Minibinder designs against a Bifidobacterium response regulator

The target is a two-component system response regulator from Bifidobacterium.

Target sequence: MDDDVSMATDRRYTLGIVDNDPLVADFLAHGFANTPMDVLWALTDAGQALTRCGQEGTHPAIVLTDIEMPGMNGRELFHTLRERHPEMVAIGISAFPDLVAEPGLVVLPKESRVEEIVRLAGMLLHDDSLTRWFPQSPHANPLSDAELRALDCYAQGKTMLAICHLMNVSESSVKTFVKRACRKLNVHSRTEAIVTCVRNNWI

Starting binder: MKVEKKSILRALYRLGPGYNIDAKLTPEEIEEFADLFLKYAAENPDYTDSDYYSAFKKLLDEFVAEKRQ

Here is the predicted structure of the unmutated complex.
Amino acid sequence: MDDDVSMATDRRYTLGIVDNDPLVADFLAHGFANTPMDVLWALTDAGQALTRCGQEGTHPAIVLTDIEMPGMNGRELFHTLRERHPEMVAIGISAFPDLVAEPGLVVLPKESRVEEIVRLAGMLLHDDSLTRWFPQSPHANPLSDAELRALDCYAQGKTMLAICHLMNVSESSVKTFVKRACRKLNVHSRTEAIVTCVRNNWI
Amino acid sequence: MKVEKKSILRALYRLGPGYNIDAKLTPEEIEEFADLFLKYAAENPDYTDSDYYSAFKKLLDEFVAEKRQ
Repeated sequence: MDDDVSMATDRRYTLGIVDNDPLVADFLAHGFANTPMDVLWALTDAGQALTRCGQEGTHPAIVLTDIEMPGMNGRELFHTLRERHPEMVAIGISAFPDLVAEPGLVVLPKESRVEEIVRLAGMLLHDDSLTRWFPQSPHANPLSDAELRALDCYAQGKTMLAICHLMNVSESSVKTFVKRACRKLNVHSRTEAIVTCVRNNWI
Repeated sequence: MKVEKKSILRALYRLGPGYNIDAKLTPEEIEEFADLFLKYAAENPDYTDSDYYSAFKKLLDEFVAEKRQ
């Protein structure tokens, strides 16, 4: 059975987003569209977020909040959520994550990608399907057709000679495709590249 | 909506799963794109947030493609 979590799982988690920058809040909401997260709301105000958390139809499993906000900041929001909704998971975003992190509040840098946020939520929820989640969209696949085809051939157990024949390319080209794929996937071996591709259901 | 450069730089990390901007552009190119989009937003002040998201993705993909030539 394939371990492709994005295709096999019915498990989805509701997400609330708080960031006082309306462009960032909106982009975050769009960014989760093809993830196991269902964005219930994206708000620029912590007080409004508290109101939504108290309402049955808008009570999220996870709150993602910027820390540095005017009025009620993200730390104050976290403390109130822990008192009133201890079941909620809270994740902070900050320019200074090490300075603002505290017990029960894990904080990510402002440069954190959406898939890193999904995987952290999985760790905090103890859900391996999220912890090992990888993007399935065409935008997420950094490999060219040739690179993916070469890895697929190796994953099937083909020899270098067979791959050259099947793809009508030289050995030098096949080596180049694998090297580029490893660089693009930030891995150090063909085996790691194949595992990454299989985990993401690209092959 | 008034779009600021710092908001654009933050938004570059919010483009959805698998979009690793640091692997696609240098820091200098990131700054260059941010200036490009800031100008674009100033020329299109009536756009909704969703219009900006769509335009941002399109322009960024074109910018990345141009830099890879």

Every structure and binding outcome described here is computed rather than measured.

1. Problem: What would you expect from Arg14→Lys in the loop after the binder's first helix? Solution: Expect much stronger predicted binding. Like arginine, lysine lies against the target's Phe27 and Leu28 and hydrogen-bonds to the backbone of its Lys110 and Ser112. The charge and partners are unchanged, so the contacts do not explain the gain. Lys14 is carried forward.

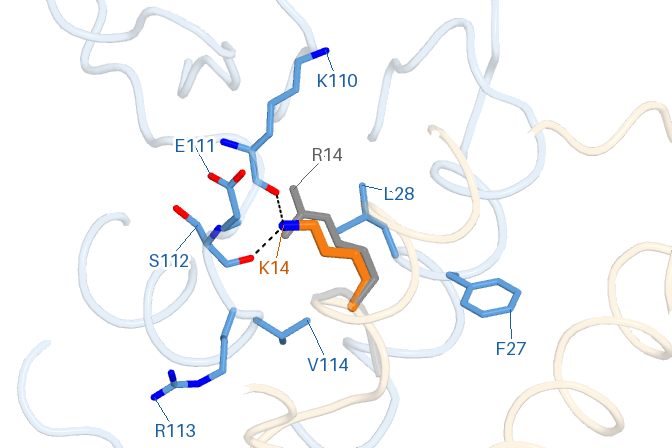
Arg14→Lys, with the old side chain gray, the new one orange, and target residues including Phe27, Leu28, Lys110 and Ser112 blue. Throughout, dashed lines are the polar contacts of just the one model drawn; the discussion ignores those that don't recur across predictions.

2. Problem: Does Phe56→Met, in the binder's third helix, favour binding or disfavour it? Solution: In this design, the prediction strongly disfavours it. The binder's Phe56 rests against the target's Phe27, whereas the methionine design has no reliable placement on the target. Trading a rigid ring for a flexible chain may loosen this hydrophobic contact, and the mutation is set aside.

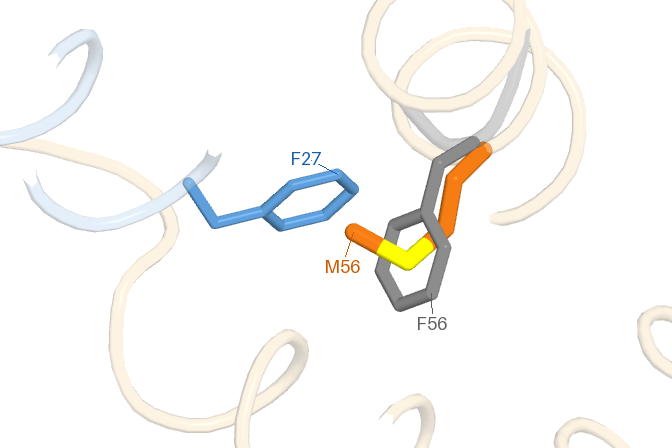
Phe56→Met overlaid on the earlier pose, beside target Phe27.

3. Problem: Would you regret ordering Ala11→Val, in the binder's first helix? Solution: Probably, since predicted binding gets far worse. Alanine's methyl group touches the target's Phe27, and with valine no convincing complex emerges. Valine is also hydrophobic, but its branched side chain may be too bulky here and is less suited to a helix. Alanine stays.

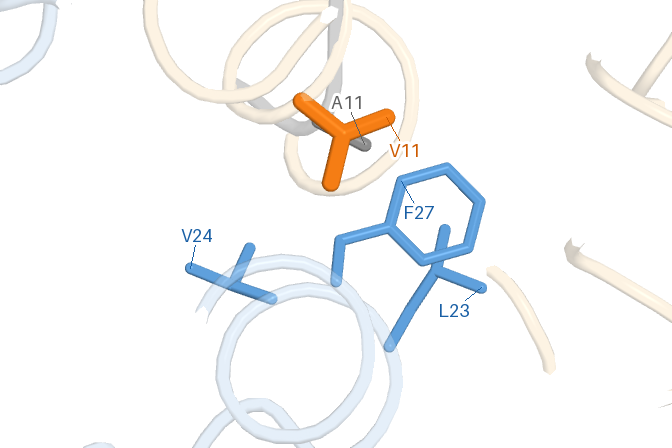
Ala11→Val overlaid on the earlier pose, with target Leu23, Val24 and Phe27.

4. Problem: Where does Ser7→Asn, in the binder's first helix, land relative to the best design so far? Solution: Far below it in predicted binding. Serine hydrogen-bonds to the target's Asp21 while touching its Leu23. Asparagine keeps the hydrogen bond but leans on Asp21 and loses Leu23, which suggests that fit matters as well as the ability to donate a bond. Serine is retained.

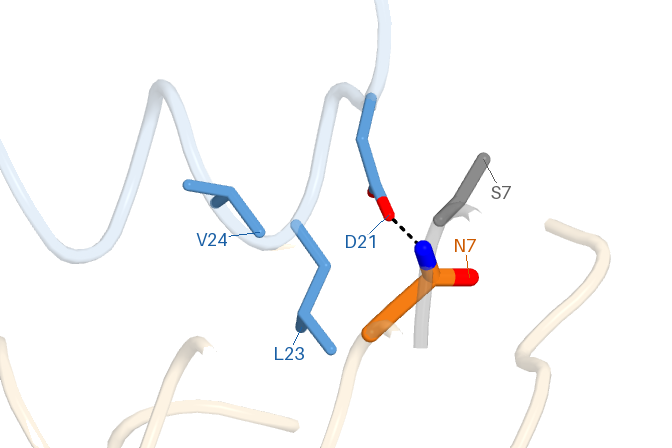
Ser7→Asn with target Asp21, Leu23 and Val24.

5. Problem: How does the binder loop mutation Tyr19→Gly stack up against the best design so far? Solution: It is predicted to fall far behind. Tyrosine only grazes the target's Arg113, yet the glycine design cannot be placed with confidence. So slight a contact does not explain the loss, though tyrosine may help shape the binder's own loop. It stays in place.

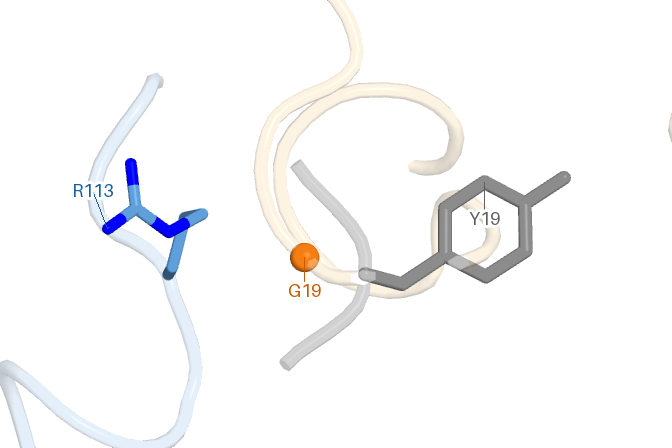
Tyr19→Gly overlaid on the earlier pose, near target Arg113.

6. Problem: What would you expect from Gly18→Arg in the same binder loop? Solution: Expect much weaker modelled binding. Glycine's backbone hydrogen-bonds to the target's Glu115. Arginine might seem a natural partner for that acid, but it leaves the binding geometry uncertain. The loop may need glycine's small size or its unusual backbone freedom, and glycine is kept.

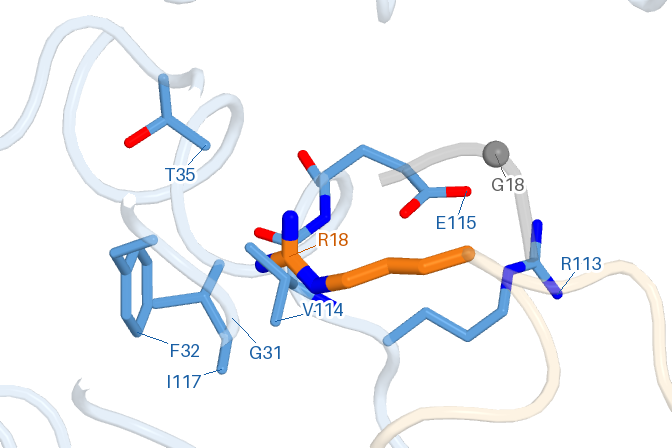
Gly18→Arg overlaid on the earlier pose, among target residues including Arg113, Val114 and Glu115.

7. Problem: Does Ser7→Lys in the binder favour binding or disfavour it? Solution: The prediction disfavours it heavily. Serine's contacts with the target's Asp21 and Leu23 give way to a complex with no dependable arrangement. Lysine could in principle pair with the aspartate, but its long chain probably fits poorly in serine's place. The design is dropped.

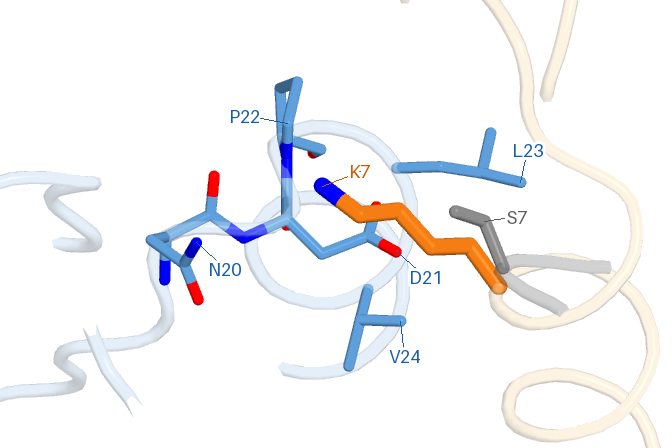
Ser7→Lys overlaid on the earlier pose, with target residues Asn20 through Val24.

8. Problem: Would you regret ordering Met1→Trp, at the binder's amino terminus? Solution: Probably, as computed binding falls sharply. In the best design so far, methionine lies across the target's Pro22 and Leu23. Tryptophan yields no trustworthy pose, perhaps because its broad, rigid rings cannot follow that surface as a flexible chain can. Methionine remains.

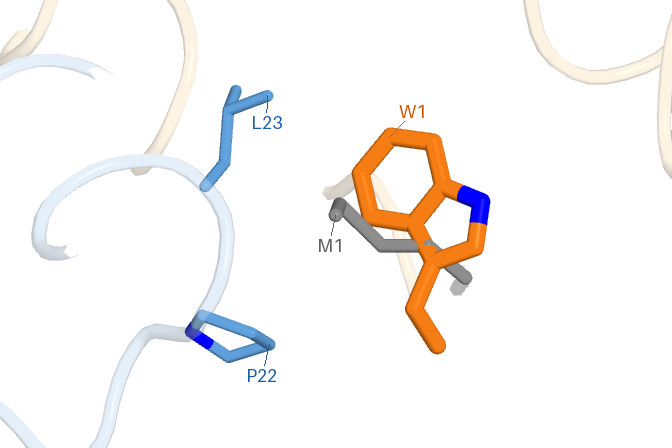
Met1→Trp overlaid on the earlier pose, beside target Pro22 and Leu23.

9. Problem: Where does the binder's Tyr19→Ile land relative to the best design so far? Solution: Far below it, by prediction. Tyrosine merely brushes the target's Arg113, but with isoleucine the binder's placement becomes unclear. Again the contacts offer little explanation. Since both glycine and a sizeable hydrophobic residue fare badly, the loop may depend on tyrosine's particular shape, and tyrosine stays.

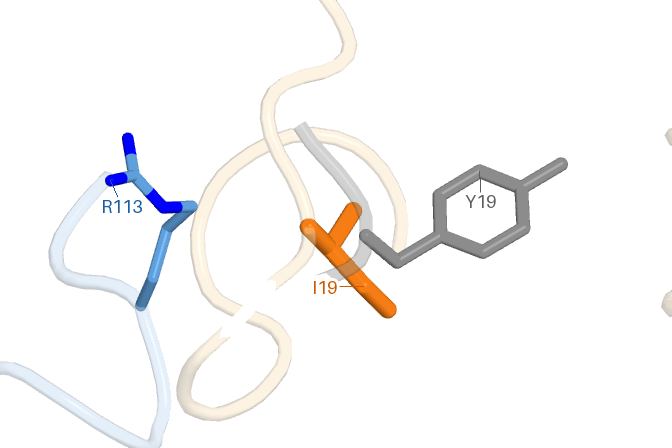
Tyr19→Ile overlaid on the earlier pose, near target Arg113.

10. Problem: How does Arg10→Pro, in the binder's first helix, stack up against the best design so far? Solution: Behind it in predicted binding. Arginine forms salt bridges with Asp19 and Asp66 on the target's strands and touches its Val24 and Lys110, despite sharing that lysine's positive charge. With proline the binder shifts, and this position keeps only the Lys110 contact. The lost salt bridges and proline's tendency to disrupt helices are both plausible causes. Arginine is kept.

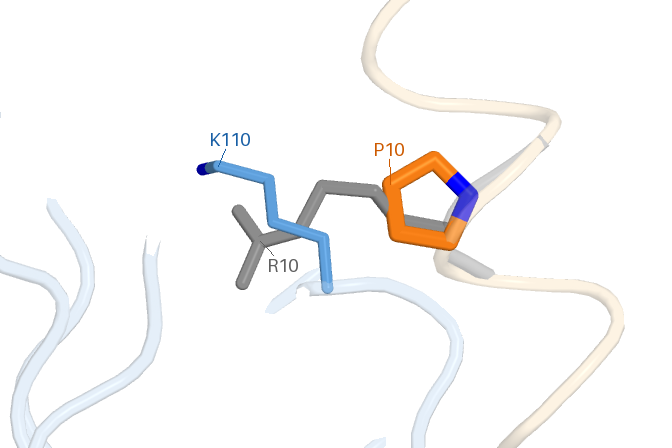
Arg10→Pro beside target Lys110, with the old binder overlaid on the new pose.

11. Problem: What would you expect from Ser7→Glu in the binder? Solution: Expect much weaker binding in the prediction. Where serine meets the target's Asp21 and Leu23, glutamate gives no well-defined complex. Repulsion from the aspartate may contribute, but neutral asparagine and positive lysine also fare badly, so excess size is the likelier common cause. Serine stays.

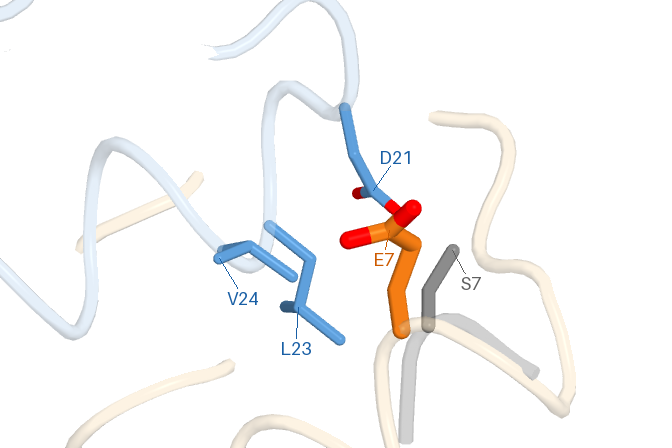
Ser7→Glu overlaid on the earlier pose, with target Asp21, Leu23 and Val24.

12. Problem: Does Leu15→Met, in the loop after the binder's first helix, favour binding or disfavour it? Solution: Neither, the prediction suggests. Both side chains sit against the target's Phe27, and their similar size and hydrophobic character seem to serve about equally well. The best design so far keeps leucine.

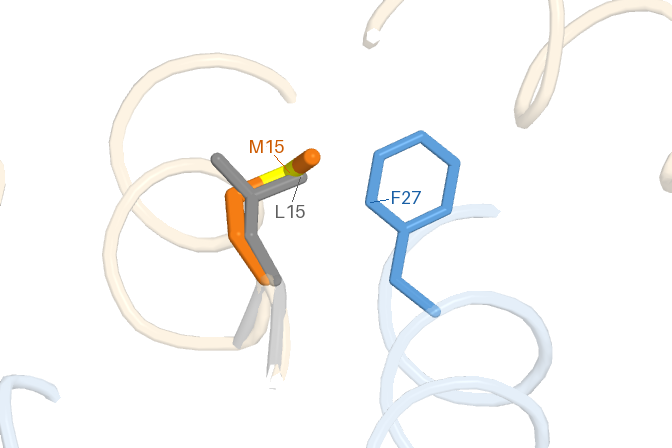
Leu15→Met beside target Phe27, with the old binder overlaid on the new pose.

13. Problem: Would you regret ordering Pro17→Leu, further along that binder loop? Solution: Probably, because modelled binding is far poorer. Proline nestles against Thr35, Trp133 and Pro135 in the target's loops, while the leucine design finds no convincing position. Proline's compact ring may both suit this patch and hold the binder's loop in shape. It is retained.

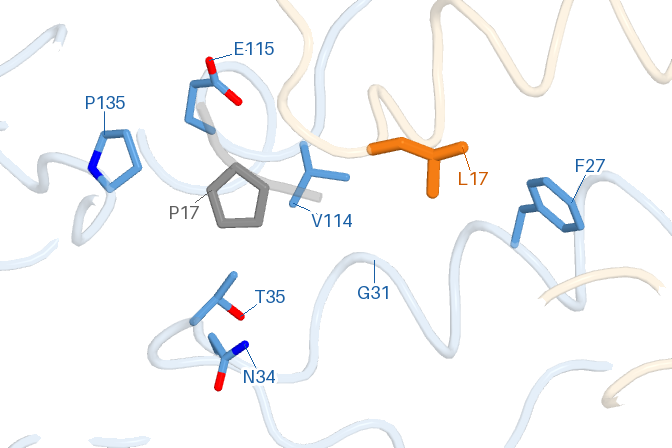
Pro17→Leu overlaid on the earlier pose, among target residues including Asn34, Thr35 and Pro135.

14. Problem: Where does Asp49→Gly, in the binder's third helix, land relative to the best design so far? Solution: Above it in predicted binding. Aspartate presses against the target's Asp26, putting negative charges close together. Glycine only skims the target's Asp26 and Phe27, and the binder's Tyr52 gains a contact with the target's Leu23. Removing the repulsion probably lets the helix settle more comfortably. Gly49 is carried forward with Lys14.

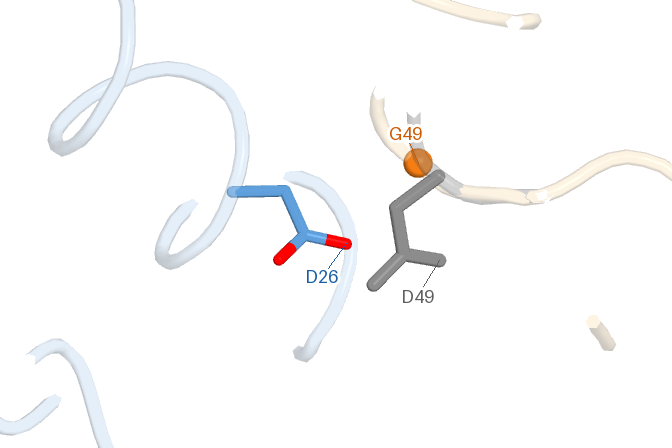
Asp49→Gly beside target Asp26, with the old binder overlaid on the new pose.

15. Problem: How does Phe56→Met, made in the binder that carries Gly49, stack up against the best design so far? Solution: It is predicted to come out ahead. Methionine keeps phenylalanine's contact with the target's Phe27, and the binder's Ser50, Tyr52 and Tyr53 gain contacts with the target's His30, Phe27 and Gly31, respectively. This design differs from design 2 only at binder position 49, so the mutation's effect depends on that residue. Perhaps a flexible side chain lets the helix fit more closely once the charge conflict is gone. Met56 is carried forward.

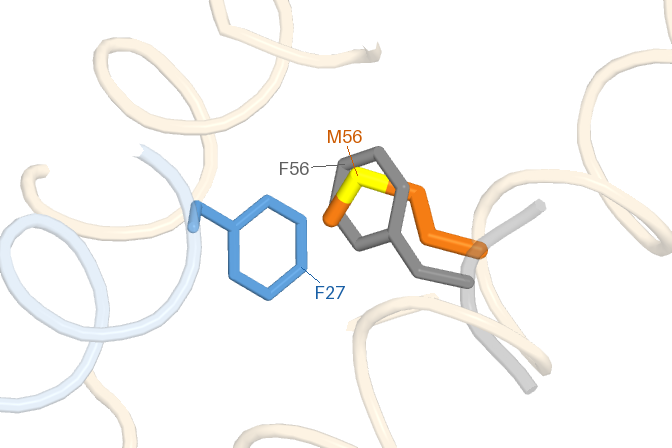
Phe56→Met beside target Phe27.

16. Problem: What would you expect from Tyr53→Val in the binder's third helix? Solution: Expect roughly unchanged computed binding. Tyrosine touches the target's Phe27, His30 and Gly31, and valine keeps the first two. Neither the aromatic ring nor the reach to Gly31 appears essential, but with no clear gain, tyrosine stays.

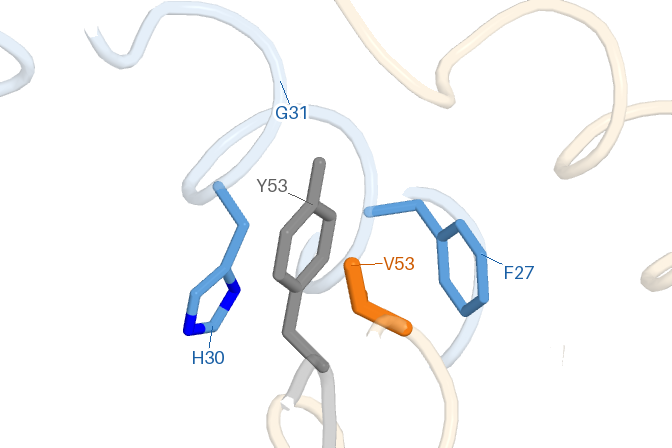
Tyr53→Val with target Phe27, His30 and Gly31.

17. Problem: Does Ser7→Asn favour binding or disfavour it in the binder that carries Gly49 and Met56? Solution: The prediction strongly disfavours it. Serine still hydrogen-bonds to the target's Asp21 and touches its Leu23, and this time asparagine gives no reliable pose. The mutations in the third helix apparently do not relax the preference for a small residue here. Serine is kept.

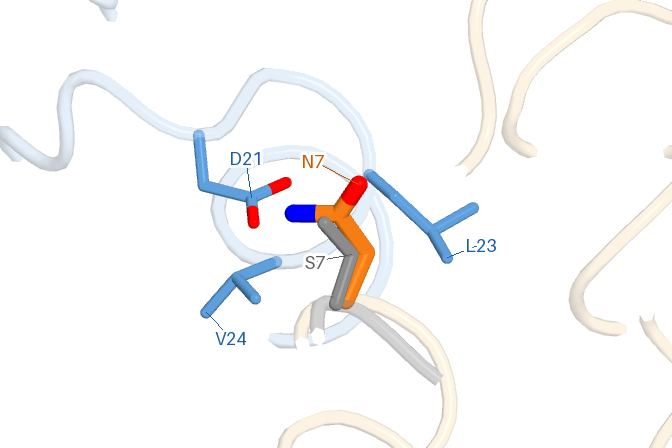
Ser7→Asn overlaid on the earlier pose, with target Asp21, Leu23 and Val24.

The best design overall is design 15, which combines Arg14→Lys, Asp49→Gly and Phe56→Met. Its interface is modelled with confidence, and its predicted binding ranks far above that of the starting binder.

Final sequence: MKVEKKSILRALYKLGPGYNIDAKLTPEEIEEFADLFLKYAAENPDYTGSDYYSAMKKLLDEFVAEKRQ

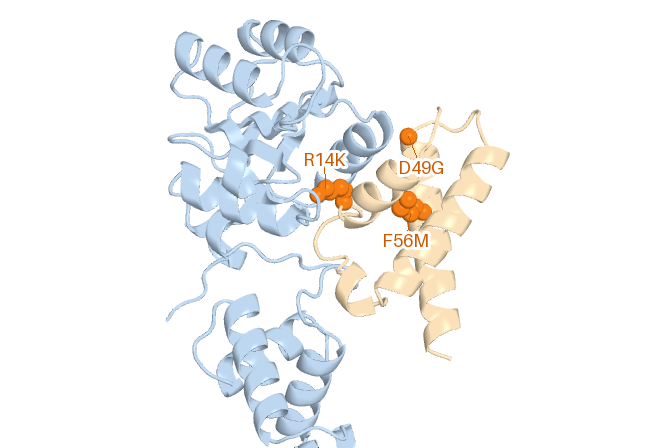
The final complex, with the target pale blue, the binder pale orange, and the side chains that differ from the start as orange spheres.

Against this target, the predictions favour a binder that surrounds the target's Phe27 with nonpolar surface, supplied here by Ala11, the stem of Lys14, Leu15, Tyr52, Tyr53 and Met56. Binder position 11 prefers small alanine to valine, while 15 accepts methionine and 53 accepts valine. At 56, methionine is preferred with glycine at 49, and phenylalanine with aspartate there.

Around that patch, the predictions favour closely fitted polar contacts from the binder: a small hydrogen-bond donor at 7 for the target's Asp21, arginine at 10 for its Asp19 and Asp66, and lysine at 14 for the backbone of its Lys110 and Ser112. They also favour keeping the binder's flexible Met1 and its Pro17, Gly18 and Tyr19 loop, even where direct contact is slight. The things to avoid in the binder are larger side chains at 1, 7, 11 and 18, proline at 10, and a negative charge at 49 facing the target's Asp26.